How does a binder get a grip on a site where carboxylates are interleaved with methionine, leucine and tyrosine side chains? Covering the nonpolar groups is generally rewarding, but taking water away from the neighboring acids is costly unless they find new partners. That was the problem posed by a largely helical surface of our target, the HTH-type transcriptional regulator MntR from Bacillota.

Here is the target sequence: MPTPSMEDYIEQIYMLIESKGYARVSDIAEALEVHPSSVTKMVQKLDKDDYLNYEKYRGLILTAQGKKIGKRLVYRHELLEQFLGIIGVEKENIYQDVEGIEHHLSWNSIDRIGDLVQYFEKDPDREKELKKIQQQTE

The starting binder was this 114-residue nanobody: QVQLVETGGGLVQPGGSLRLSCTASGFTSFVFINTWYRQAPGKQRELVAVIFIRKGAKNYTDSVRGRFTISRDNTKNMVYLQMNSLKPEDTAVYYCNVFGGKSWGQGTQVTVSS

Backbone model:
Amino acid sequence: MPTPSMEDYIEQIYMLIESKGYARVSDIAEALEVHPSSVTKMVQKLDKDDYLNYEKYRGLILTAQGKKIGKRLVYRHELLEQFLGIIGVEKENIYQDVEGIEHHLSWNSIDRIGDLVQYFEKDPDREKELKKIQQQTE
Amino acid sequence: QVQLVETGGGLVQPGGSLRLSCTASGFTSFVFINTWYRQAPGKQRELVAVIFIRKGAKNYTDSVRGRFTISRDNTKNMVYLQMNSLKPEDTAVYYCNVFGGKSWGQGTQVTVSS
């Protein structure tokens, strides 16, 4: 199973490939604010663990496993941002708070948060009702 | 549903500057816009700039690197594209989106000509 550091790399590589069609070591290093040599070492580990392959003329290619996990990780991050926004967390804190918690939640917890987000999305009055409760306690 | 609204386009001379703005409206104020794309006549829509979720890291298509700057104002849920040193080849309709988003706004036209 991927470590938190491996998850960040898989997620970033997935986003680059989906956005640009390819992921260069320099793009990954820039996005994660790490040295290119660190990227090279992690890419080798991810290749060994069958999350990606290096192919001569195509560069970094995610395996089916790598794509599946990358998609889940992006979903997880976006869901948590959406959730914190719905419950009224200040926008300047949302990004930092998601970064701090996303690796520490079980997929069961993510699924339940997803259910809750869907609950709020079905009826705009539900979010308004929550805001009223919050104002009463201040 | 998310409604993406792009503004700030216009006609400029080569070498000029424009600042595009993007916001989401509707009842999902929690959608985080993080990309700019453009589509020139007869061309496929292409990525221009992206803000990644990790520490606000940014990436650009090579043709705009060093000239364009993407930024996000988290308190206003707004995303900007500062376009400097504009060239005729930058002429296109510019669109913002979320990562993996399939719904597009009207876009904003940027035209660079003398």
């Amino acid at each position: 199973m991927p470590t938190p550091s491996m998850e960040d790399y898989i997620e970033q590589i997935y986003m680059l490939i989906e956005s640009k069609g390819y992921a260069r070591v320099s793009d990954i290093a820039e996005a994660l604010e790490v040295h290119p040599s660190s990227v090279t070492k992690m890419v080798q580990k991810l290749d060994k663990d069958d999350y990606l392959n290096y192919e001569k003329y195509r560069g970094l290619i995610l395996t089916a496993q790598g794509k599946k996990i990358g998609k889940r990780l992006v979903y997880r991050h976006e869901l948590l941002e959406q959730f914190l926004g719905i419950i009224g967390v200040e926008k300047e804190n949302i990004y930092q708070d998601v970064e701090g918690i996303e690796h520490h939640l079980s997929w069961n917890s993510i699924d339940r948060i997803g259910d809750l987000v869907q609950y709020f999305e079905k009826d705009p009055d539900r979010e308004k009702e929550l805001k009223k409760i919050q104002q009463q306690t201040e | 549903q998310v409604q993406l609204v792009e503004t700030g386009g216009g006609l400029v001379q080569p070498g000029g500057s424009l600042r595009l703005s993007c916001t989401a409206s509707g009842f999902t104020s929690f959608v985080f816009i993080n990309t700019w794309y453009r589509q020139a006549p007869g061309k496929q829509r292409e990525l221009v700039a992206v803000i990644f979720i990790r520490k606000g890291a940014k990436n650009y298509t090579d043709s705009v690197r060093g000239r364009f700057t993407i930024s996000r104002d988290n308190t206003k849920n707004m995303v900007y594209l500062q376009m400097n040193s504009l060239k005729p080849e930058d002429t296109a309709v510019y669109y913002c989106n979320v990562f993996g988003g399939k719904s597009w706004g009207q876009g904003t036209q940027v035209t660079v000509s003398s």

All the structures and binding effects that follow were predicted by computation, and none was measured.

In the starting model, the binder's CDR2 loop laid F52 and I53 against target M15, while its R54 and K55 paired with target acids. Binder F30 in CDR1 and F99 in CDR3 added aromatic contacts. A script chose the replacements, making each candidate from the best design so far, which I will call the parent sequence. Replacements always refer to the binder.

## Candidate 1

F30T/F32R/I53S within the binding region was predicted to strongly disfavor binding. Binder F30 had rested on target Q82 and G85, binder F32 had grazed target E81, and binder I53 had packed against target M15 and H77. The candidate had no reliable pose. Trading isoleucine for a small polar serine may have removed useful packing, but the three replacements could not be separated, and all were dropped.

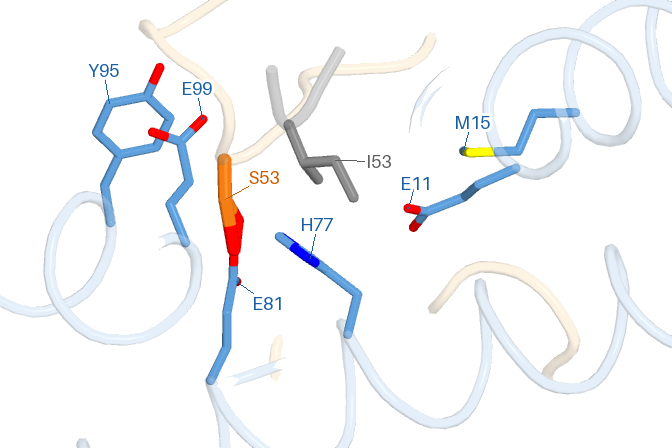
I53S near target M15, H77 and Y95, with the old side chain gray, the new one orange and target residues blue. Each close-up shows one of several predicted models, with close polar atoms joined by dashes; the discussion ignores those that don't recur across predictions.

## Candidate 2

Modeling suggested that, upon F32K/G56Y, the binder gained affinity. In CDR1, K32 turned a glancing contact with target E81 into a salt bridge. In CDR2, Y56 packed against target Y95, which glycine had hardly reached. Binder I53 also gained contact with target E11, and binder Y60 a backbone hydrogen bond to target K20. Charge pairing and aromatic packing could each have helped. This became the parent sequence.

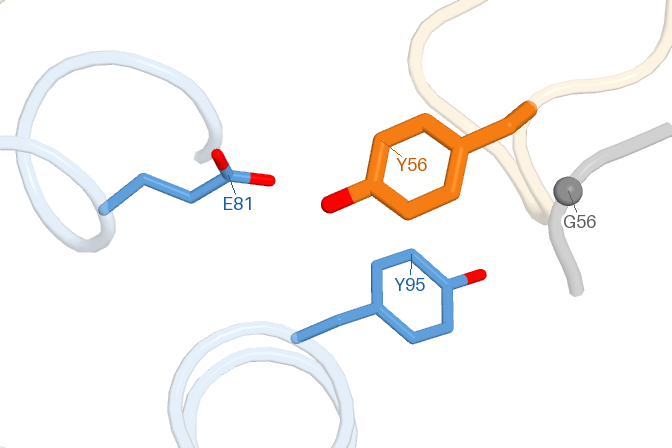
G56Y beside target E81 and Y95.

## Candidate 3

The mutant R54Y/Y56M was classified, in the prediction, as strongly affinity-reducing. Binder R54 had formed salt bridges with target D8, E11, E99 and E102, and binder Y56 had leaned on target Y95. No dependable complex emerged. A neutral tyrosine cannot offset that cluster of acids, which offered one explanation, although the ring at position 56 was lost too. The parent sequence stayed.

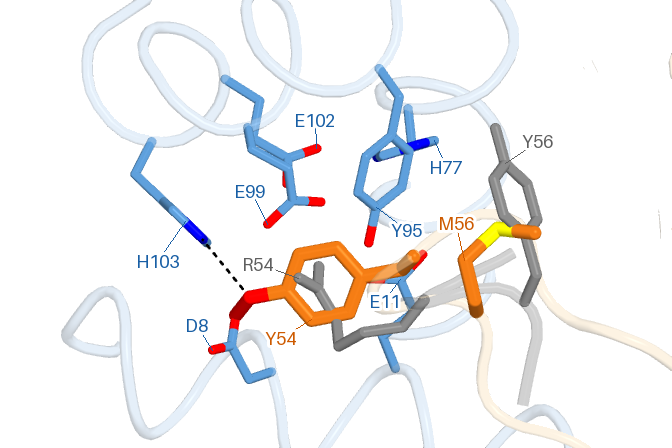
R54Y/Y56M among target D8, E11, Y95, E99 and E102.

## Candidate 4

For F99A, the computed binding call was about unchanged relative to the parent sequence, which was kept. This CDR3 phenylalanine had covered target Y14, M15, E18 and V74, whereas alanine reached only M15. The binder shifted, bringing its F30 onto target Y75 and L79 and its S29 to target E121, while losing contacts that included the salt bridge to target E81. Gains and losses may have roughly cancelled.

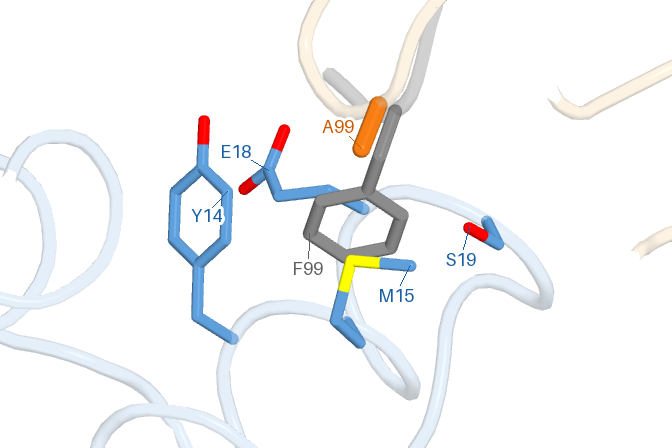
F99A near target Y14, M15 and E18, with the old binder laid onto the new pose.

## Candidate 5

Following K32N/R54Q, the binder was expected to bind far less tightly. Both replacements exchanged a positive charge for a neutral amide, one facing target E81 and the other the acidic cluster. Amides can hydrogen-bond to carboxylates but cannot balance their charge, which may be why no convincing pose was found. Neither replacement was kept.

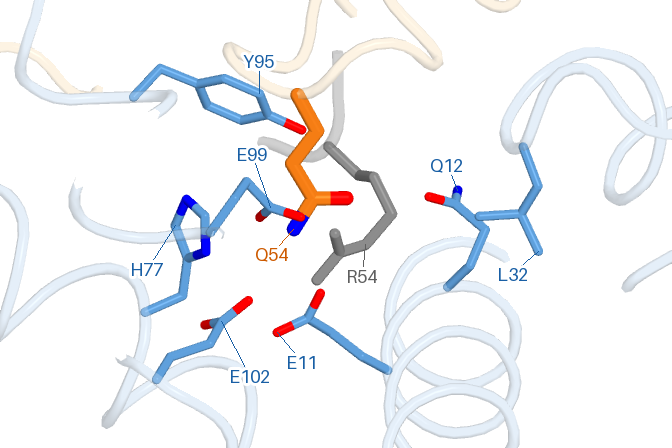
R54Q near target E11, E99 and E102, with the variant laid onto the earlier design's pose.

## Candidate 6

With F30T in place, the target was predicted to be engaged about as well as by the parent sequence. Threonine touched target Q82 and E121, just as phenylalanine had. In this pose, then, the ring seemed to offer those polar neighbors little that a smaller side chain could not. The parent sequence retained F30.

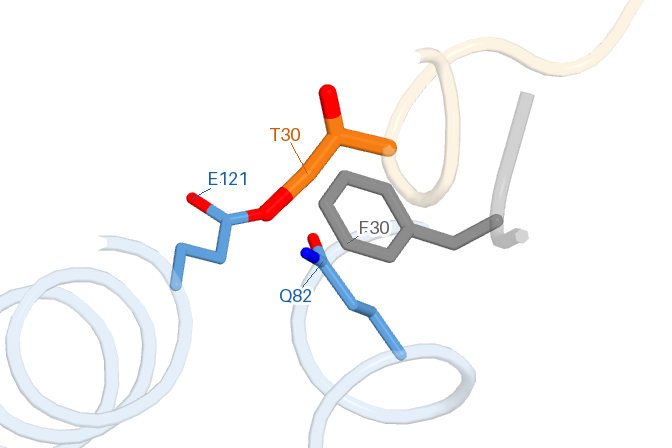
F30T against target Q82 and E121.

## Candidate 7

F52W/K55R within CDR2 strongly disfavored binding in the model and was discarded. Binder F52 had nestled against target Q12, M15 and L16, while binder K55 had paired with target E33. Arginine preserves the charge, so the bulk of tryptophan was the likelier difficulty, but without a trustworthy pose that remained an inference.

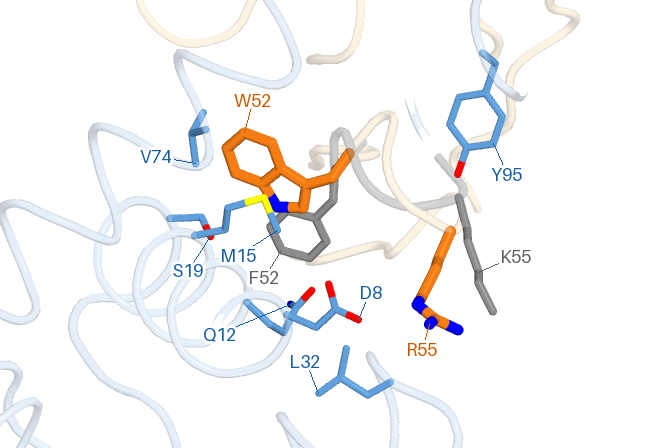
F52W/K55R near target Q12, M15, S19 and Y95.

## Candidate 8

Modeling suggested that, upon F52W/Y56R/F99W, the binder lost much of its affinity. Both binder phenylalanines flanking target M15 grew larger, and the tyrosine against target Y95 became a flexible cation. The binder could not be placed reliably, and the parent sequence stood. Tryptophan at position 52 was again a suspect, though again it had company.

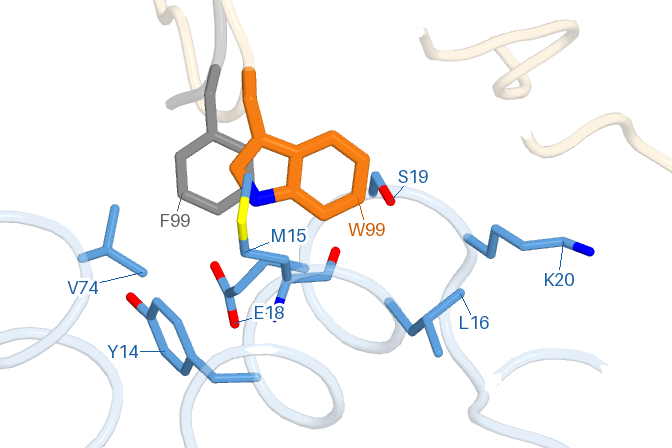
F99W near target Y14, M15, E18 and V74, with the variant laid onto the earlier design's pose.

## Candidate 9

R54A was classified as strongly affinity-reducing in the computation. Alanine gave up the salt bridges to target D8, E11, E99 and E102 and only brushed target Q12, A31, L32 and Y95. Binder I53 and Y60 also lost their recently gained contacts. Here a single replacement isolated the arginine's importance, plausibly because it carried a positive charge far enough to reach the acids. R54 stayed.

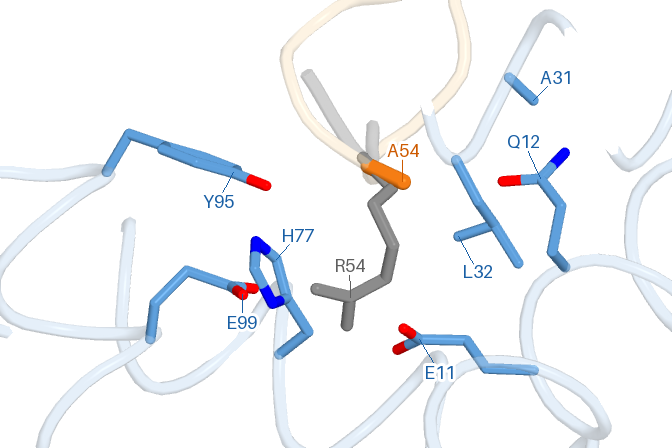
R54A near target E11, Q12, L32, Y95 and E99.

## Candidate 10

For F52L/Y56S/F99W, the predicted binding call was essentially unchanged, and so the parent sequence remained. Binder L52 held target M15 and L16 but released Q12, and binder S56 had no lasting contact in place of the packing on target Y95. Binder W99 kept the phenylalanine's partners and added target S19. The larger ring may have compensated for the losses, or each replacement may simply have mattered little.

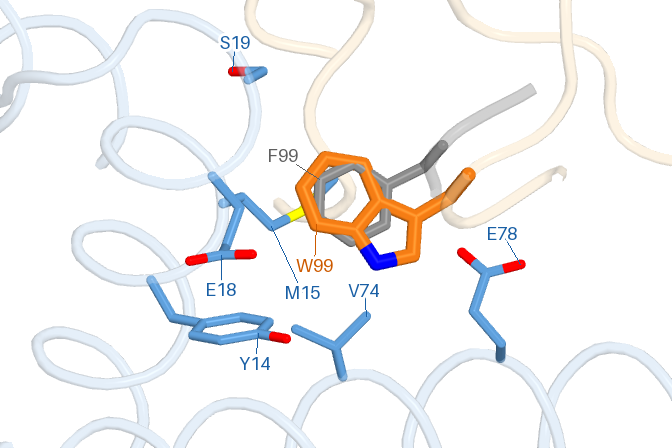
F99W beside target Y14, M15, E18, S19 and V74.

## Candidate 11

Following S29F/F52Y/K55R, the binder was predicted to bind more tightly. In CDR1, F29 reached target V117, Q118 and E121, where serine had lacked a steady partner. Binder Y52 still packed against target M15 and L16 and added a hydrogen bond to S19. Binder R55 preserved the salt bridge to target E33 and lay against target Y95.

The pose also moved. Binder F30 gained target Y75 and L79, binder K32 left target E81 for E78, and binder R54 lost its salt bridge to target E11. No single replacement could take the credit, and all three entered the parent sequence.

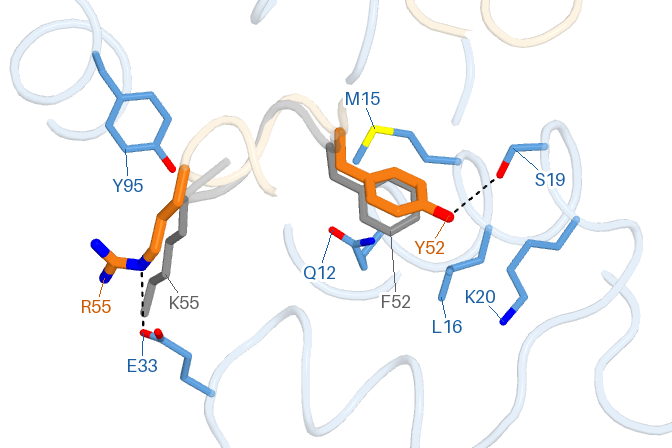
F52Y/K55R with target M15, L16, S19, E33 and Y95.

## Candidate 12

With F30M/I53R/R54L in place, the modeled target was engaged far worse than by the parent sequence, which was retained. Binder F30 had lain on target Y75, E78, L79 and Q82, and binder I53 on target E11, M15, H77 and E78. Leucine at position 54 removed the charge paired with target D8 and E99. No credible pose remained, so an arginine one position earlier apparently could not substitute, at least in this combination.

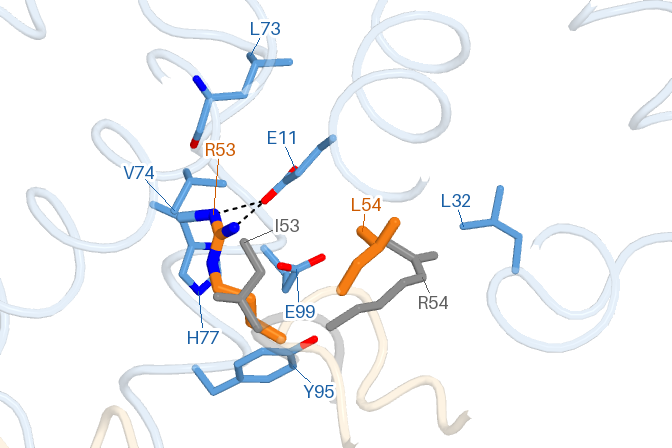
I53R/R54L among target E11, L32, H77 and E99.

## Candidate 13

Y52W/G100Y within the binding loops was computed to disfavor binding heavily. Tryptophan removed the hydroxyl suited to target S19, while tyrosine added bulk in CDR3 where glycine had skimmed target Y14 and E18. Crowding at either place could explain the absence of a settled pose, and this was the third poor prediction involving W52. Both replacements were dropped.

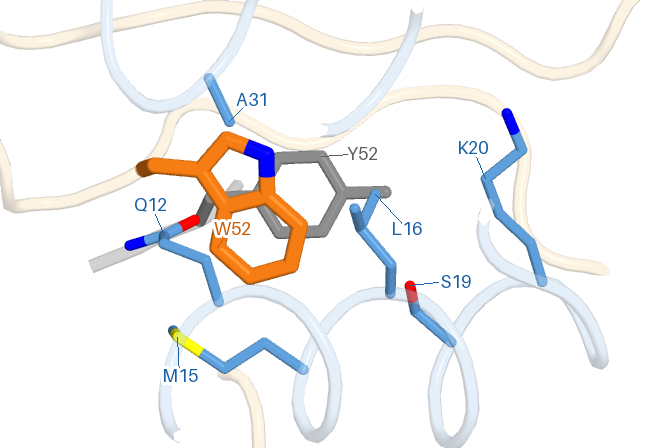
Y52W near target M15, L16 and S19.

## Candidate 14

Modeling suggested that, upon F30Y/N34K, the binder lost affinity. In CDR1, K34 made a salt bridge with target E78, which asparagine had scarcely touched. But binder Y30 left the patch around target Y75 and L79 and merely grazed E81, Q82 and I94. Binder F29 also lost target V117, and binder Y37 its hydrogen bond to the backbone of target E18. Perhaps the added hydroxyl was awkward to bury, though the lysine could also have disturbed the fit. The parent sequence stayed.

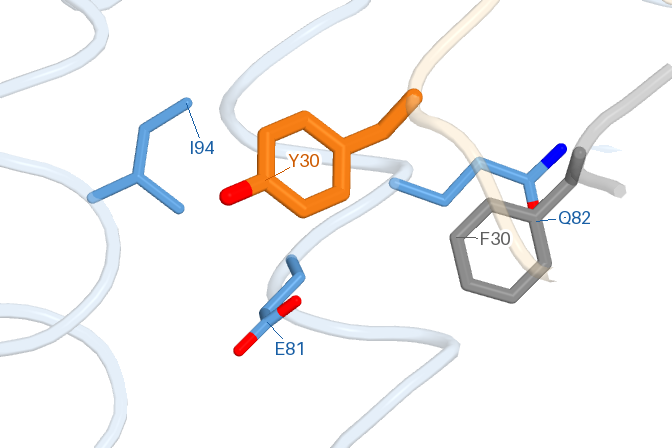
F30Y near target E81, Q82 and I94, with the old binder laid onto the new pose.

## Candidate 15

The mutant F29Y/Y56F/F99L was predicted to be strongly affinity-reducing and was set aside. It added a hydroxyl near target V117, removed the one that by now hydrogen-bonded to target E81, and shrank the side chain on target M15. The model found no secure placement. The old contacts did not readily explain so large an effect from such conservative replacements.

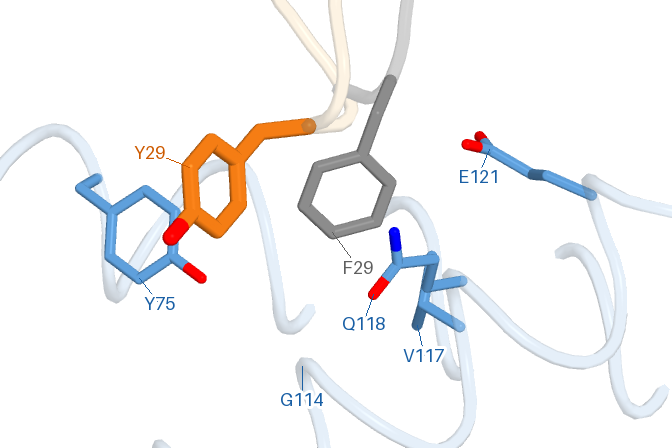
F29Y near target V117, Q118 and E121, with the variant laid onto the earlier design's pose.

## Candidate 16

For K32R/G100H, the computed binding call was greatly weakened relative to the parent sequence. Binder K32 had packed against target E78, and binder G100 had sat at the edge of target Y14 and E18. No reliable complex formed in the model. Since arginine kept the charge, the loss of glycine's small size or backbone freedom was a reasonable suspicion, though never tested alone. Neither replacement went forward.

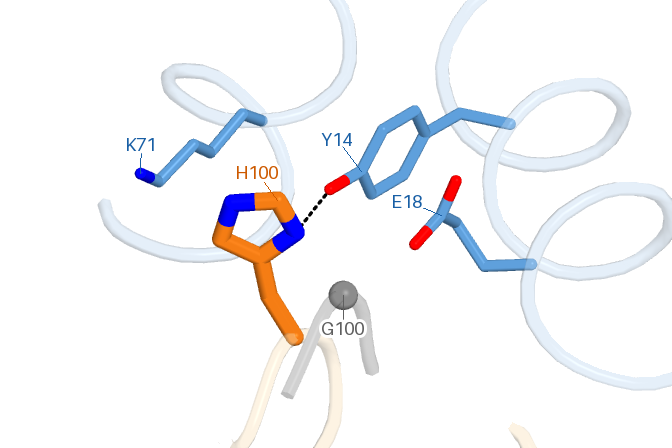
G100H near target Y14, E18 and K71.

## Candidate 17

Following T35L, the binder was expected to bind more tightly. At the end of CDR1, threonine had barely reached target S19, whereas the longer leucine packed against it. Elsewhere, binder F27 gained contact with target K122. This replacement came alone and so earned the credit, perhaps by filling a gap and letting the loop settle. It joined the parent sequence.

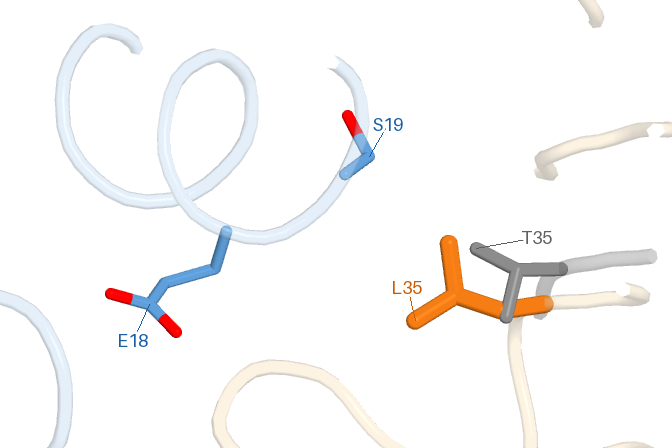
T35L beside target E18 and S19.

## Candidate 18

With F30V/N34L/Y56W in place, predicted engagement of the target was far worse than with the parent sequence. Valine offered less surface than phenylalanine to target Y75 and L79, leucine could not keep asparagine's hydrogen bond to target E78, and tryptophan lacked the hydroxyl that had met target E81. With no dependable pose to inspect, any of these might have been responsible. None was kept.

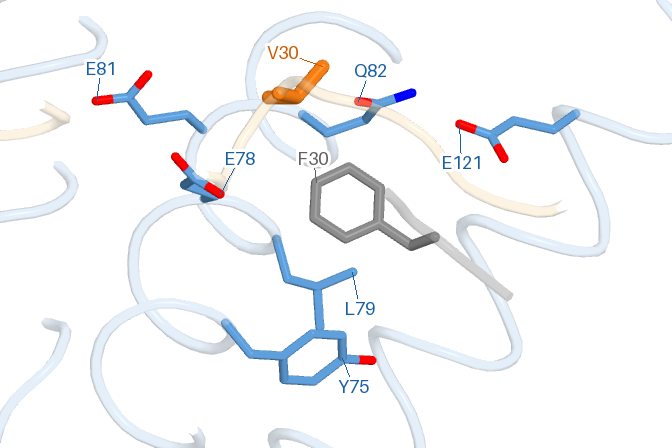
F30V near target Y75, E78, L79 and Q82, with the variant laid onto the earlier design's pose.

## What the predictions favored

The best design overall was candidate 17, carrying S29F/F32K/T35L/F52Y/K55R/G56Y. It was predicted to bind far better than the starting nanobody, through a confidently modeled interface.

Its sequence was: QVQLVETGGGLVQPGGSLRLSCTASGFTFFVKINLWYRQAPGKQRELVAVIYIRRYAKNYTDSVRGRFTISRDNTKNMVYLQMNSLKPEDTAVYYCNVFGGKSWGQGTQVTVSS

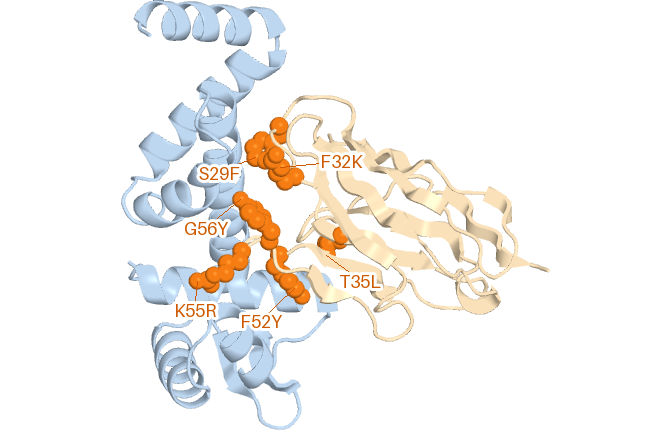
The whole final complex, with the target pale blue, the binder pale orange and side chains that differ from the start as orange spheres.

So what did this target want? Most clearly, the predictions favored arginine at binder position 54, facing the acids around target E99. Every candidate that removed it fared far worse. Around it, the best design used a nonpolar I53 against target M15, V74 and H77, and a positive R55 against target E33. Its tyrosines both packed and hydrogen-bonded, Y52 with target M15, L16 and S19, and Y56 with target Y95 and E81.

In CDR1, the favored arrangement put phenylalanine at position 30 on target Y75 and L79, polar K32 and N34 beside target E78, and leucine at position 35 against target S19. Binder F29 was carried along, although F27 was the ring against target E121 and K122 in the final model. Binder position 99 seemed more forgiving, at least in the earlier pose.

The predictions argued against losing the charge at binder position 54 and, less certainly because these came with other replacements, against tryptophan at 52, polar or charged residues at 53, and rings in place of glycine at 100. They favored giving this target's acids charged or hydrogen-bonding partners, and covering its nonpolar patches with side chains sized to fit.